The starting design was a nanobody of 116 residues, modelled against a phage tail protein from Bacillales. All structures and binding changes described here were computed, and none was observed in an experiment.

Target sequence: MKETFLVKHAVGGRAFIDTGKHPVPYTWEQQGEQWLFSVQMDQPEQIAELLKWKDELNVFVFQEFENEPTRKLWFYVSGDGVQFTEDKGELTIVATSNITYIPDQFSAQ

Starting nanobody: QVQLVESGGGLVQPGGRLRLSCAASGFTSSIQLMQWYRQSPGTERELVAAIARDPRMKDYGDSVKGRFTISRDNAKTTVYLEMNSLKPEDTATYYCSALVELLQYWGRGTQVTVSS

Here is the predicted structure of the unmutated complex.
């Protein structure tokens, strides 16, 4: 399985984090009914720009499988769930729901 | 019978505006996600915009870069795409898509041509 993590501006379309282009260390896990993301970041301009737009972020995970269709996860994140801890170089993102689907599936029509 | 019907396509000059509509009918379950895709001859279908049941969850493809706006009516059975500052590169067949119970349904598409 290959995984891509993407954080982008919902309106402007620009990516703040795109591990398919510029890998950064990250983890994510479900904790109860929420999803917690942890990302190591060290570029002040990128961090400041992401935080400036934290109320308008889209968070995606794409999971590519050898013998199965790609899964796309789209997480709902409010600005209250986005924090940066300077002494750890850590961005945390808390998502409260998601939509998971297989984007290339056909249906009868 | 389940249907997605696109409308509003046409011929427009560069810098122009169009509004696409997609009417969903015949669905017995709630539509979780509605999307616009586009495809030019010889290319792969690409995501243009998406809107979830929660209208705060919107997404746009990199190629449209803030020029397009997706919206949904109050009944959430019609989705719109406002296209501004149109470029020749936006010429494509535009397809509406709906996600219902893990299945993705497609409309037949509407042609948008941006040419002088």
């Amino acid at each position: 399985m290959k995984e891509t993590f993407l954080v982008k501006h919902a309106v402007g379309g620009r990516a703040f984090i795109d591990t398919g282009k510029h890998p950064v260390p990250y983890t994510w896990e479900q904790q109860g009914e929420q999803w917690l993301f942890s990302v190591q970041m060290d570029q002040p301009e990128q961090i400041a720009e992401l935080l400036k737009w934290k109320d308008e972020l889209n968070v995606f995970v794409f999971q590519e499988f050898e013998n199965e269709p790609t899964r796309k996860l789209w997480f709902y994140v409010s600005g209250d769930g986005v924090q940066f801890t300077e002494d750890k170089g850590e961005l945390t993102i808390v998502a409260t729901s998601n939509i998971t689907y297989i984007p290339d599936q056909f249906s009868a029509q | 019978q389940v249907q997605l019907v696109e409308s509003g396509g046409g011929l427009v000059q560069p810098g122009g505006r169009l509004r696409l509509s997609c009417a969903a009918s015949g669905f017995t379950s709630s539509i979780q996600l509605m999307q616009w895709y586009r495809q030019s001859p010889g290319t792969e279908r690409e995501l243009v915009a998406a809107i979830a049941r929660d209208p705060r969850m919107k997404d746009y493809g990199d190629s449209v870069k803030g020029r397009f706006t997706i919206s949904r009516d109050n009944a959430k059975t019609t989705v719109y795409l406002e296209m501004n500052s149109l470029k020749p590169e936006d010429t494509a067949t535009y397809y509406c898509s709906a996600l219902v119970e893990l299945l993705q349904y497609w409309g037949r598409g509407t042609q948008v041509t941006v040419s002088s």

Residues are numbered sequentially along each chain, not by an antibody scheme. The binder's CDR2 lay across the target's strands: Ala50, Arg56 and Met57 covered target Trp74, Tyr76 and Ile99, while Asp59 formed a salt bridge with target Lys8. Leu33 in CDR1 and Leu99 in CDR3 met target Tyr101. Farther along, the binder's Gln104 and Trp106 reached a target loop at Ser107 and Phe106. Each candidate was built on the best design so far, the incumbent, and compared with it.

Per the model, changing the binder's Leu33 to Lys probably lowered affinity. Leucine had rested against target Trp74 and Tyr101, whereas the lysine variant could not be placed reliably. Burying a charge between those aromatic rings may have been too costly.

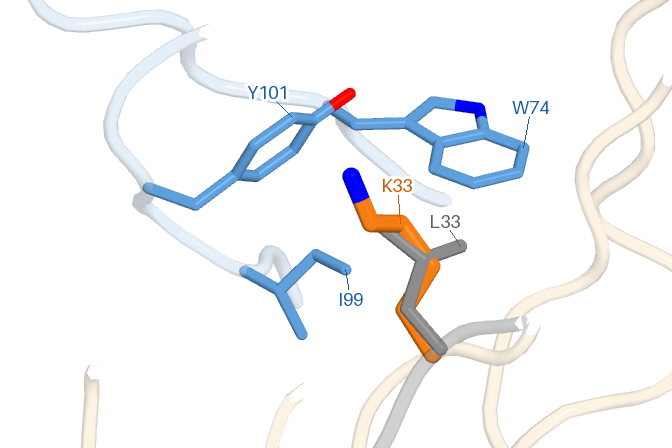
Leu33 to Lys near target Trp74, Ile99 and Tyr101, with the old side chain gray, the new one orange and target residues blue. Dashes in these pictures mark polar contacts in a single prediction; the text counts only contacts that most of the models share.

With Arg56 to Asn and Asp59 to Leu together, binding was expected to fall far below the incumbent's. Arg56 had hydrogen-bonded to target Tyr76. Asp59 had paired with target Lys8, hydrogen-bonded to Asn58 and touched Phe60 and Trp74. Leucine can supply neither polar interaction, but with both residues changed and no dependable pose, the blame could not be divided.

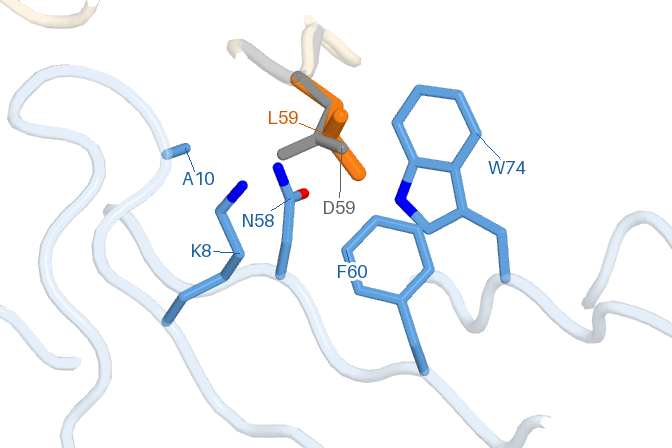
Asp59 to Leu, overlaid on the earlier design's pose, with target Lys8, Asn58, Phe60 and Trp74.

Gln104 to Asn tightened the predicted grip greatly. Glutamine had hydrogen-bonded only with target Ser107. Asparagine kept a main-chain bond there, bonded to the backbone of target Ile102, Pro103 and Gln105, and lay against Phe106. The binder's Leu103 also gained contact with target Gln105. Being one carbon shorter apparently put the amide where the loop's exposed backbone could use it. This candidate became the incumbent.

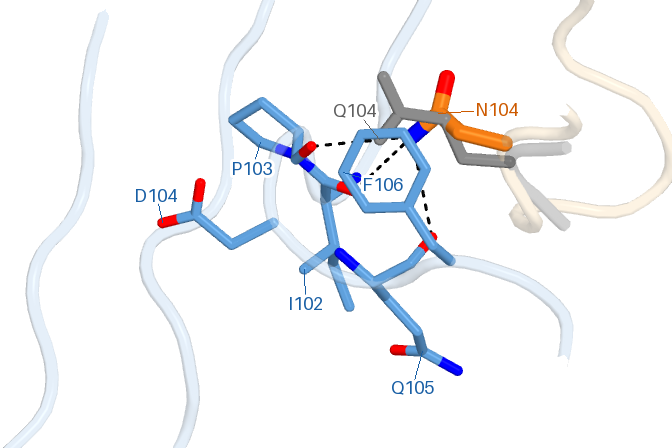
Gln104 to Asn beside the target loop from Ile102 to Phe106.

The binder bearing Asn104 to Ile underperformed the incumbent in the model. Isoleucine touched target Gln105 and Phe106, but the position's hydrogen bonds vanished, as did a distant one between binder Tyr60 and target Lys8. Nonpolar contact seemed a poor exchange for bonding to the loop's backbone.

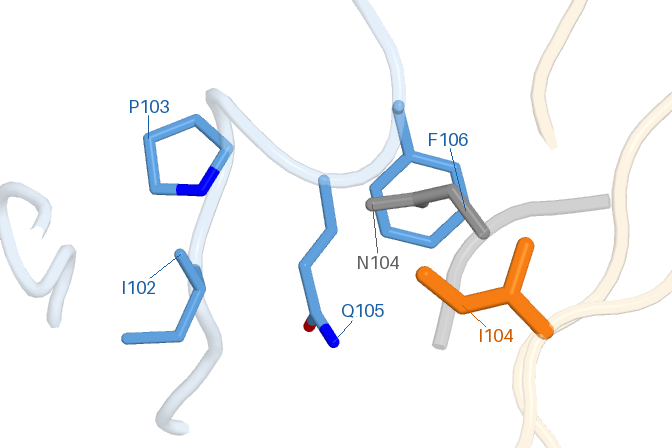
Asn104 to Ile with target Ile102, Pro103, Gln105 and Phe106.

Combining Asp59 to Ser with Leu99 to Arg probably cut affinity sharply, according to the model. No trustworthy pose emerged. Serine removed the charge facing target Lys8, and arginine introduced one where leucine had lain against target Tyr101. Either could have been responsible.

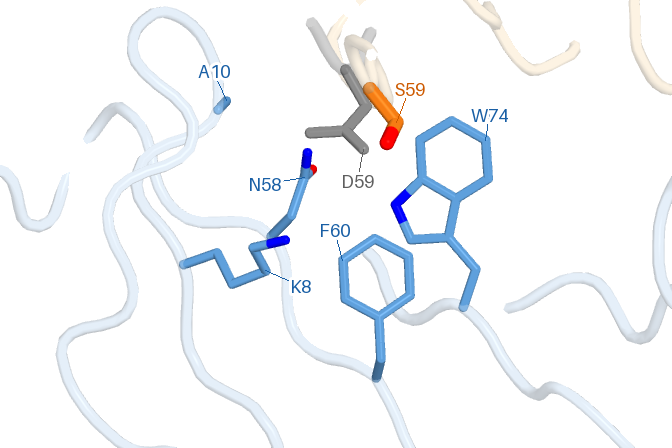
Asp59 to Ser among target Lys8, Asn58, Phe60 and Trp74.

For the binder's Tyr105 to Gln, binding was expected to stay about level. Tyrosine had touched target Ser107, while glutamine found no lasting partner. Binder Leu103 and Asn104 lost their contacts with target Gln105, but binder Tyr37 and Trp106 gained contact with target Asp104, perhaps in compensation. The incumbent stayed.

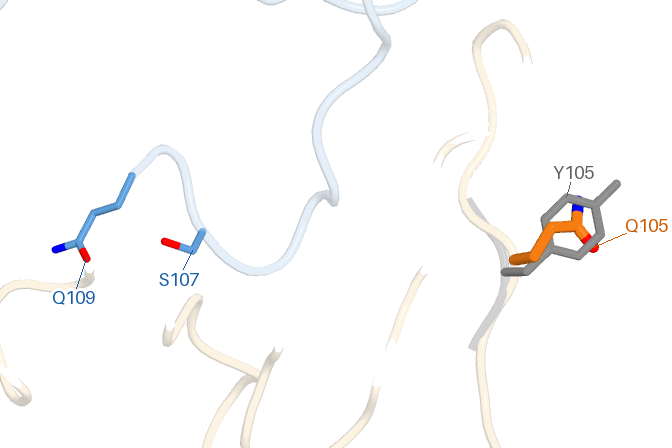
Tyr105 to Gln near target Ser107 and Gln109.

With Tyr105 to Thr, the modelled grip neither tightened nor loosened appreciably. Threonine also made no steady contact, and neighbouring binder residues lost some interactions with target Ile102 and Gln105. Since two quite different replacements were tolerated, the tyrosine ring probably contributed little. It was retained nonetheless.

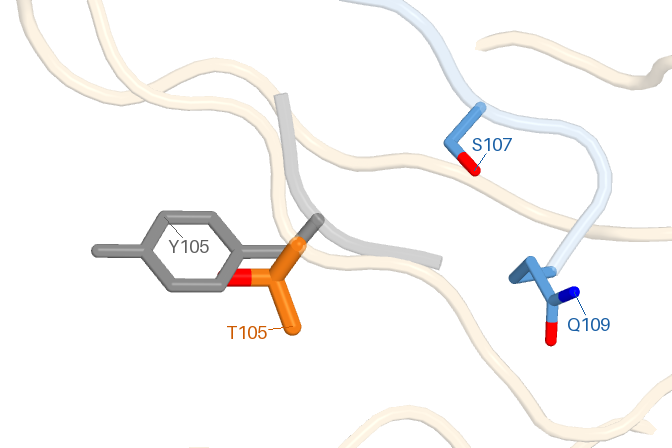
Tyr105 to Thr near target Ser107 and Gln109.

The candidate carrying Pro55 to Gly and Arg56 to Lys fell far short of the incumbent in the prediction. Position 55 had no stable target contact either way. Lysine kept the positive charge but lost arginine's packing against target Tyr76, and binder Met57 slipped from target Ile99. Arginine's flat guanidinium group may suit a ring better, or glycine may have made CDR2 too flexible; the pair left this unresolved.

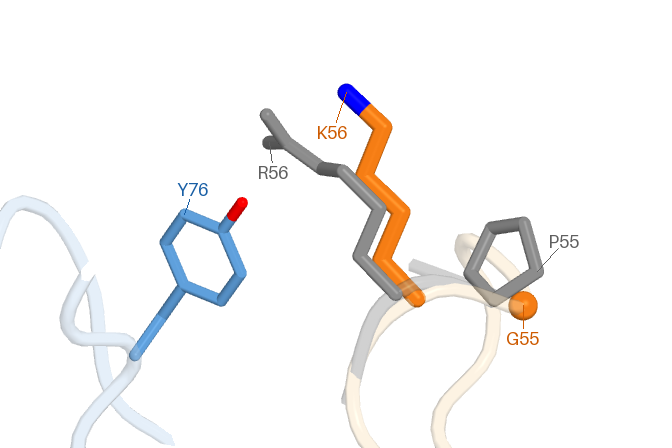
Arg56 to Lys and Pro55 to Gly, with target Tyr76.

Per the model, Gln32 to Leu together with Asn104 to Arg probably boosted affinity. Glutamine had only grazed target Ile99, whereas leucine settled against it, a natural hydrophobic pairing. Arginine kept the hydrogen bond to the backbone of target Ile102, gave up asparagine's others and lay against target Asp104, which binder Tyr37 and Trp106 now touched too. Binder Met57, Leu103 and Tyr105 each lost a contact. Neither substitution could be credited alone, and both passed into the new incumbent.

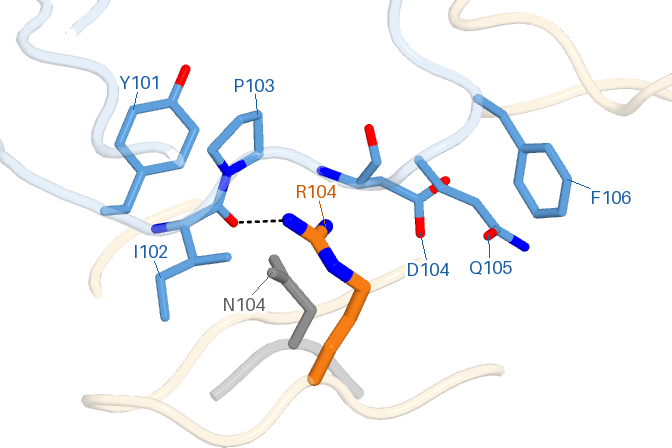
Asn104 to Arg alongside target residues Tyr101 to Phe106, including Asp104.

Once Asp59 to Ala was introduced, binding was expected to drop steeply, and the model could no longer settle on a pose. Here position 59 changed alone. Alanine offers neither a salt bridge to target Lys8 nor a side-chain hydrogen bond to Asn58, suggesting that the carboxylate anchored the interface. Its removal might also have sufficed to explain the earlier pairs that replaced it.

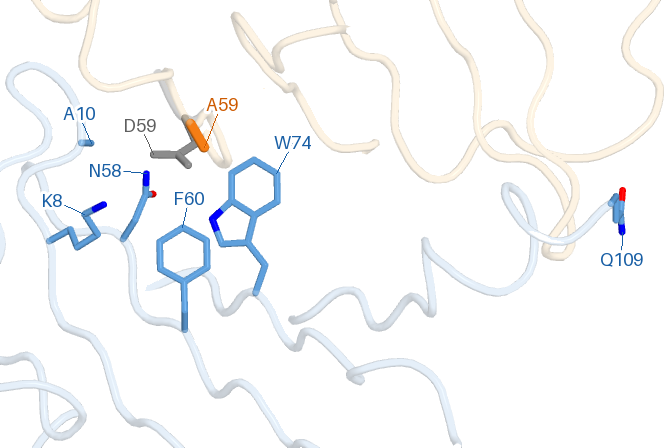
Asp59 to Ala among target Lys8, Asn58, Phe60 and Trp74.

Leu32 to Phe loosened the computed grip severely. Leucine had fitted against target Ile99, but the phenylalanine variant had no convincing placement. Both are hydrophobic, so the likelier trouble was shape: a broad, rigid ring may not have fitted there.

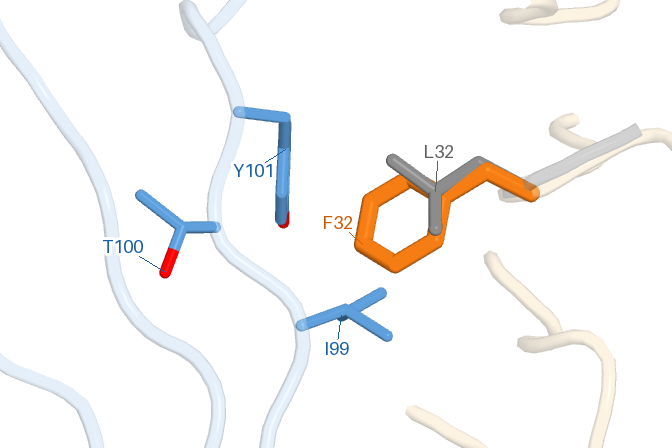
Leu32 to Phe, superimposed on the earlier design's pose, with target Ile99, Thr100 and Tyr101.

The binder with Arg56 to Ser and Leu99 to Ile was predicted to perform much worse than the incumbent, and its position on the target was uncertain. Serine was probably too short to cover target Tyr76, while isoleucine, which branches nearer the backbone, may have met target Tyr101 differently. Their effects could not be separated.

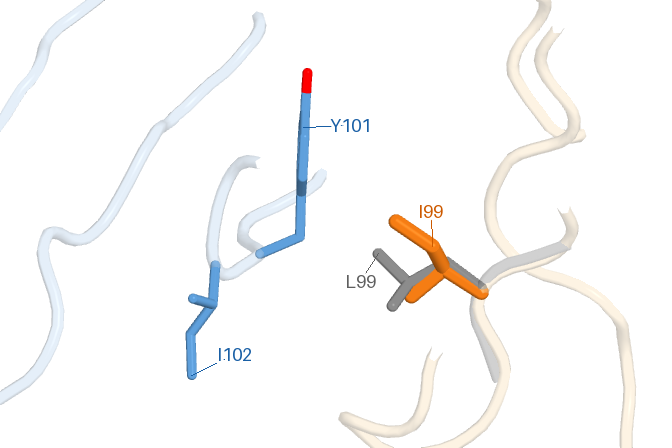
Leu99 to Ile, laid onto the earlier design's pose, with target Tyr101 and Ile102.

The model indicated that Ala52 to Val probably reduced affinity by a wide margin. Alanine had scarcely reached target Trp74 and Ile99, and valine packed against both. These contacts did not explain the loss, though the added bulk might have strained the surrounding CDR2.

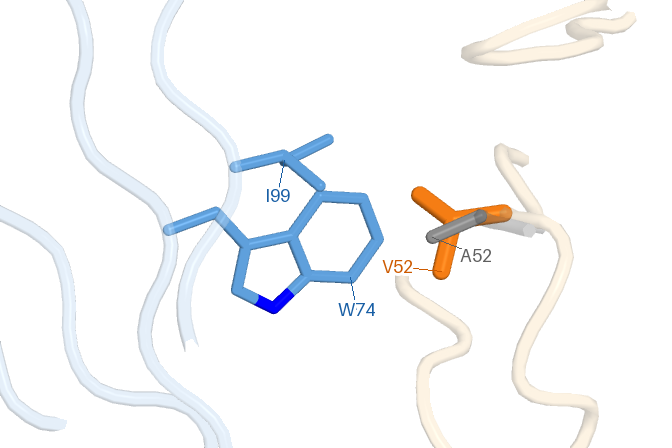
Ala52 to Val facing target Trp74 and Ile99.

With Leu99 to Phe, binding was expected to decrease relative to the incumbent. The ring kept the contact with target Tyr101 and added Ile102, but binder Arg104 lost its hydrogen bond to that residue's backbone. The larger side chain may have disturbed how CDR3 sat on the target loop.

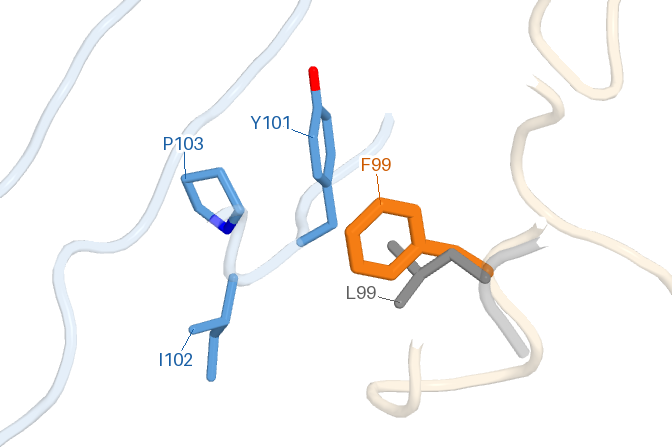
Leu99 to Phe with target Tyr101, Ile102 and Pro103.

Leu32 to Met tightened the predicted grip. Methionine held on to target Ile99 and also reached Tyr101. Its long, unbranched, flexible side chain could plausibly follow a surface that leucine only partly covered and that phenylalanine had not suited. This candidate took over as incumbent.

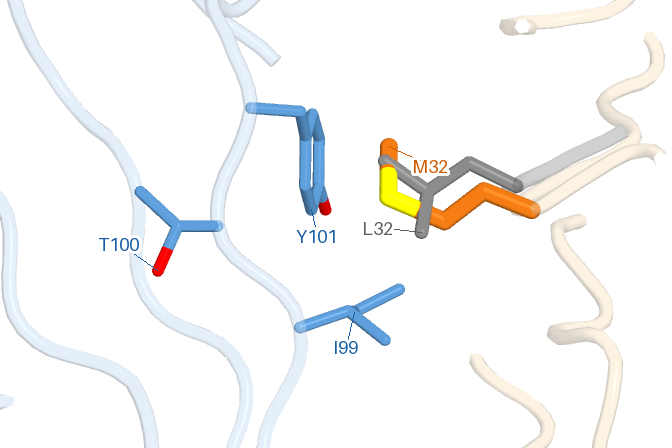
Leu32 to Met with target Ile99, Thr100 and Tyr101.

Bearing Leu99 to Phe, now alongside Met32, the binder heavily underperformed the incumbent in the model. Phenylalanine again touched target Ile102 as well as Tyr101, this time with no contact lost elsewhere. The lost Arg104 hydrogen bond therefore could not be a general explanation. Crowding around target Tyr101 was possible, but the contacts did not establish it.

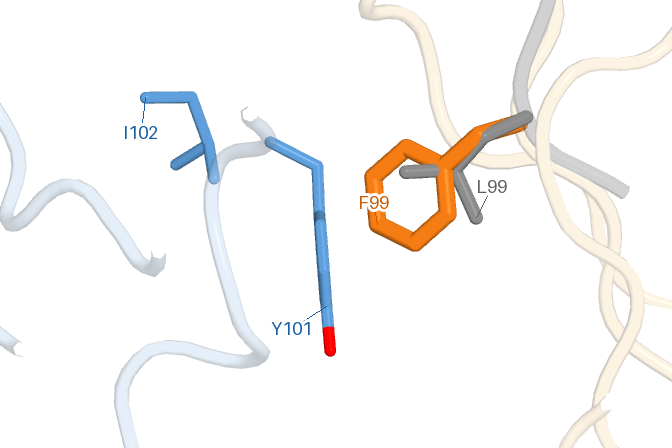
Leu99 to Phe beside target Tyr101 and Ile102.

The best design overall thus differed from the start by Gln32 to Met and Gln104 to Arg. It was predicted to bind far better, with a confidently modelled interface.

Final nanobody: QVQLVESGGGLVQPGGRLRLSCAASGFTSSIMLMQWYRQSPGTERELVAAIARDPRMKDYGDSVKGRFTISRDNAKTTVYLEMNSLKPEDTATYYCSALVELLRYWGRGTQVTVSS

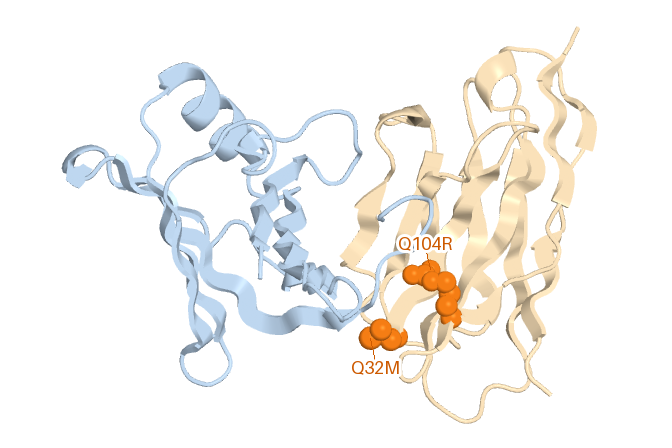
The whole final complex, with the target pale blue, the binder pale orange and the side chains that differ from the start as orange spheres.

Against this target, the predictions favored a charged anchor beside a closely fitted hydrophobic patch. The anchor was binder Asp59, facing target Lys8 and Asn58. Over target Trp74, Ile99 and Tyr101, they favored flexible methionine at binder position 32, leucine at 33 and 99, and small alanine at 52. Arg56 on target Tyr76 seemed worth keeping, although it was only ever changed in pairs.

At binder position 104, they favored a polar side chain able to hydrogen-bond to the target backbone around Ile102: asparagine, or arginine, which was tested only with a change at 32. In the final model, the binder's framework also held this loop, with Tyr37 and Trp106 against target Asp104 and Arg45 forming a salt bridge to it. Binder position 105 was tolerant.

The predictions disfavored removing the carboxylate at 59, or placing lysine at 33, isoleucine at 104, valine at 52 or phenylalanine at 32 or 99. Around the hydrophobic patch, fit appeared to matter more than added contact.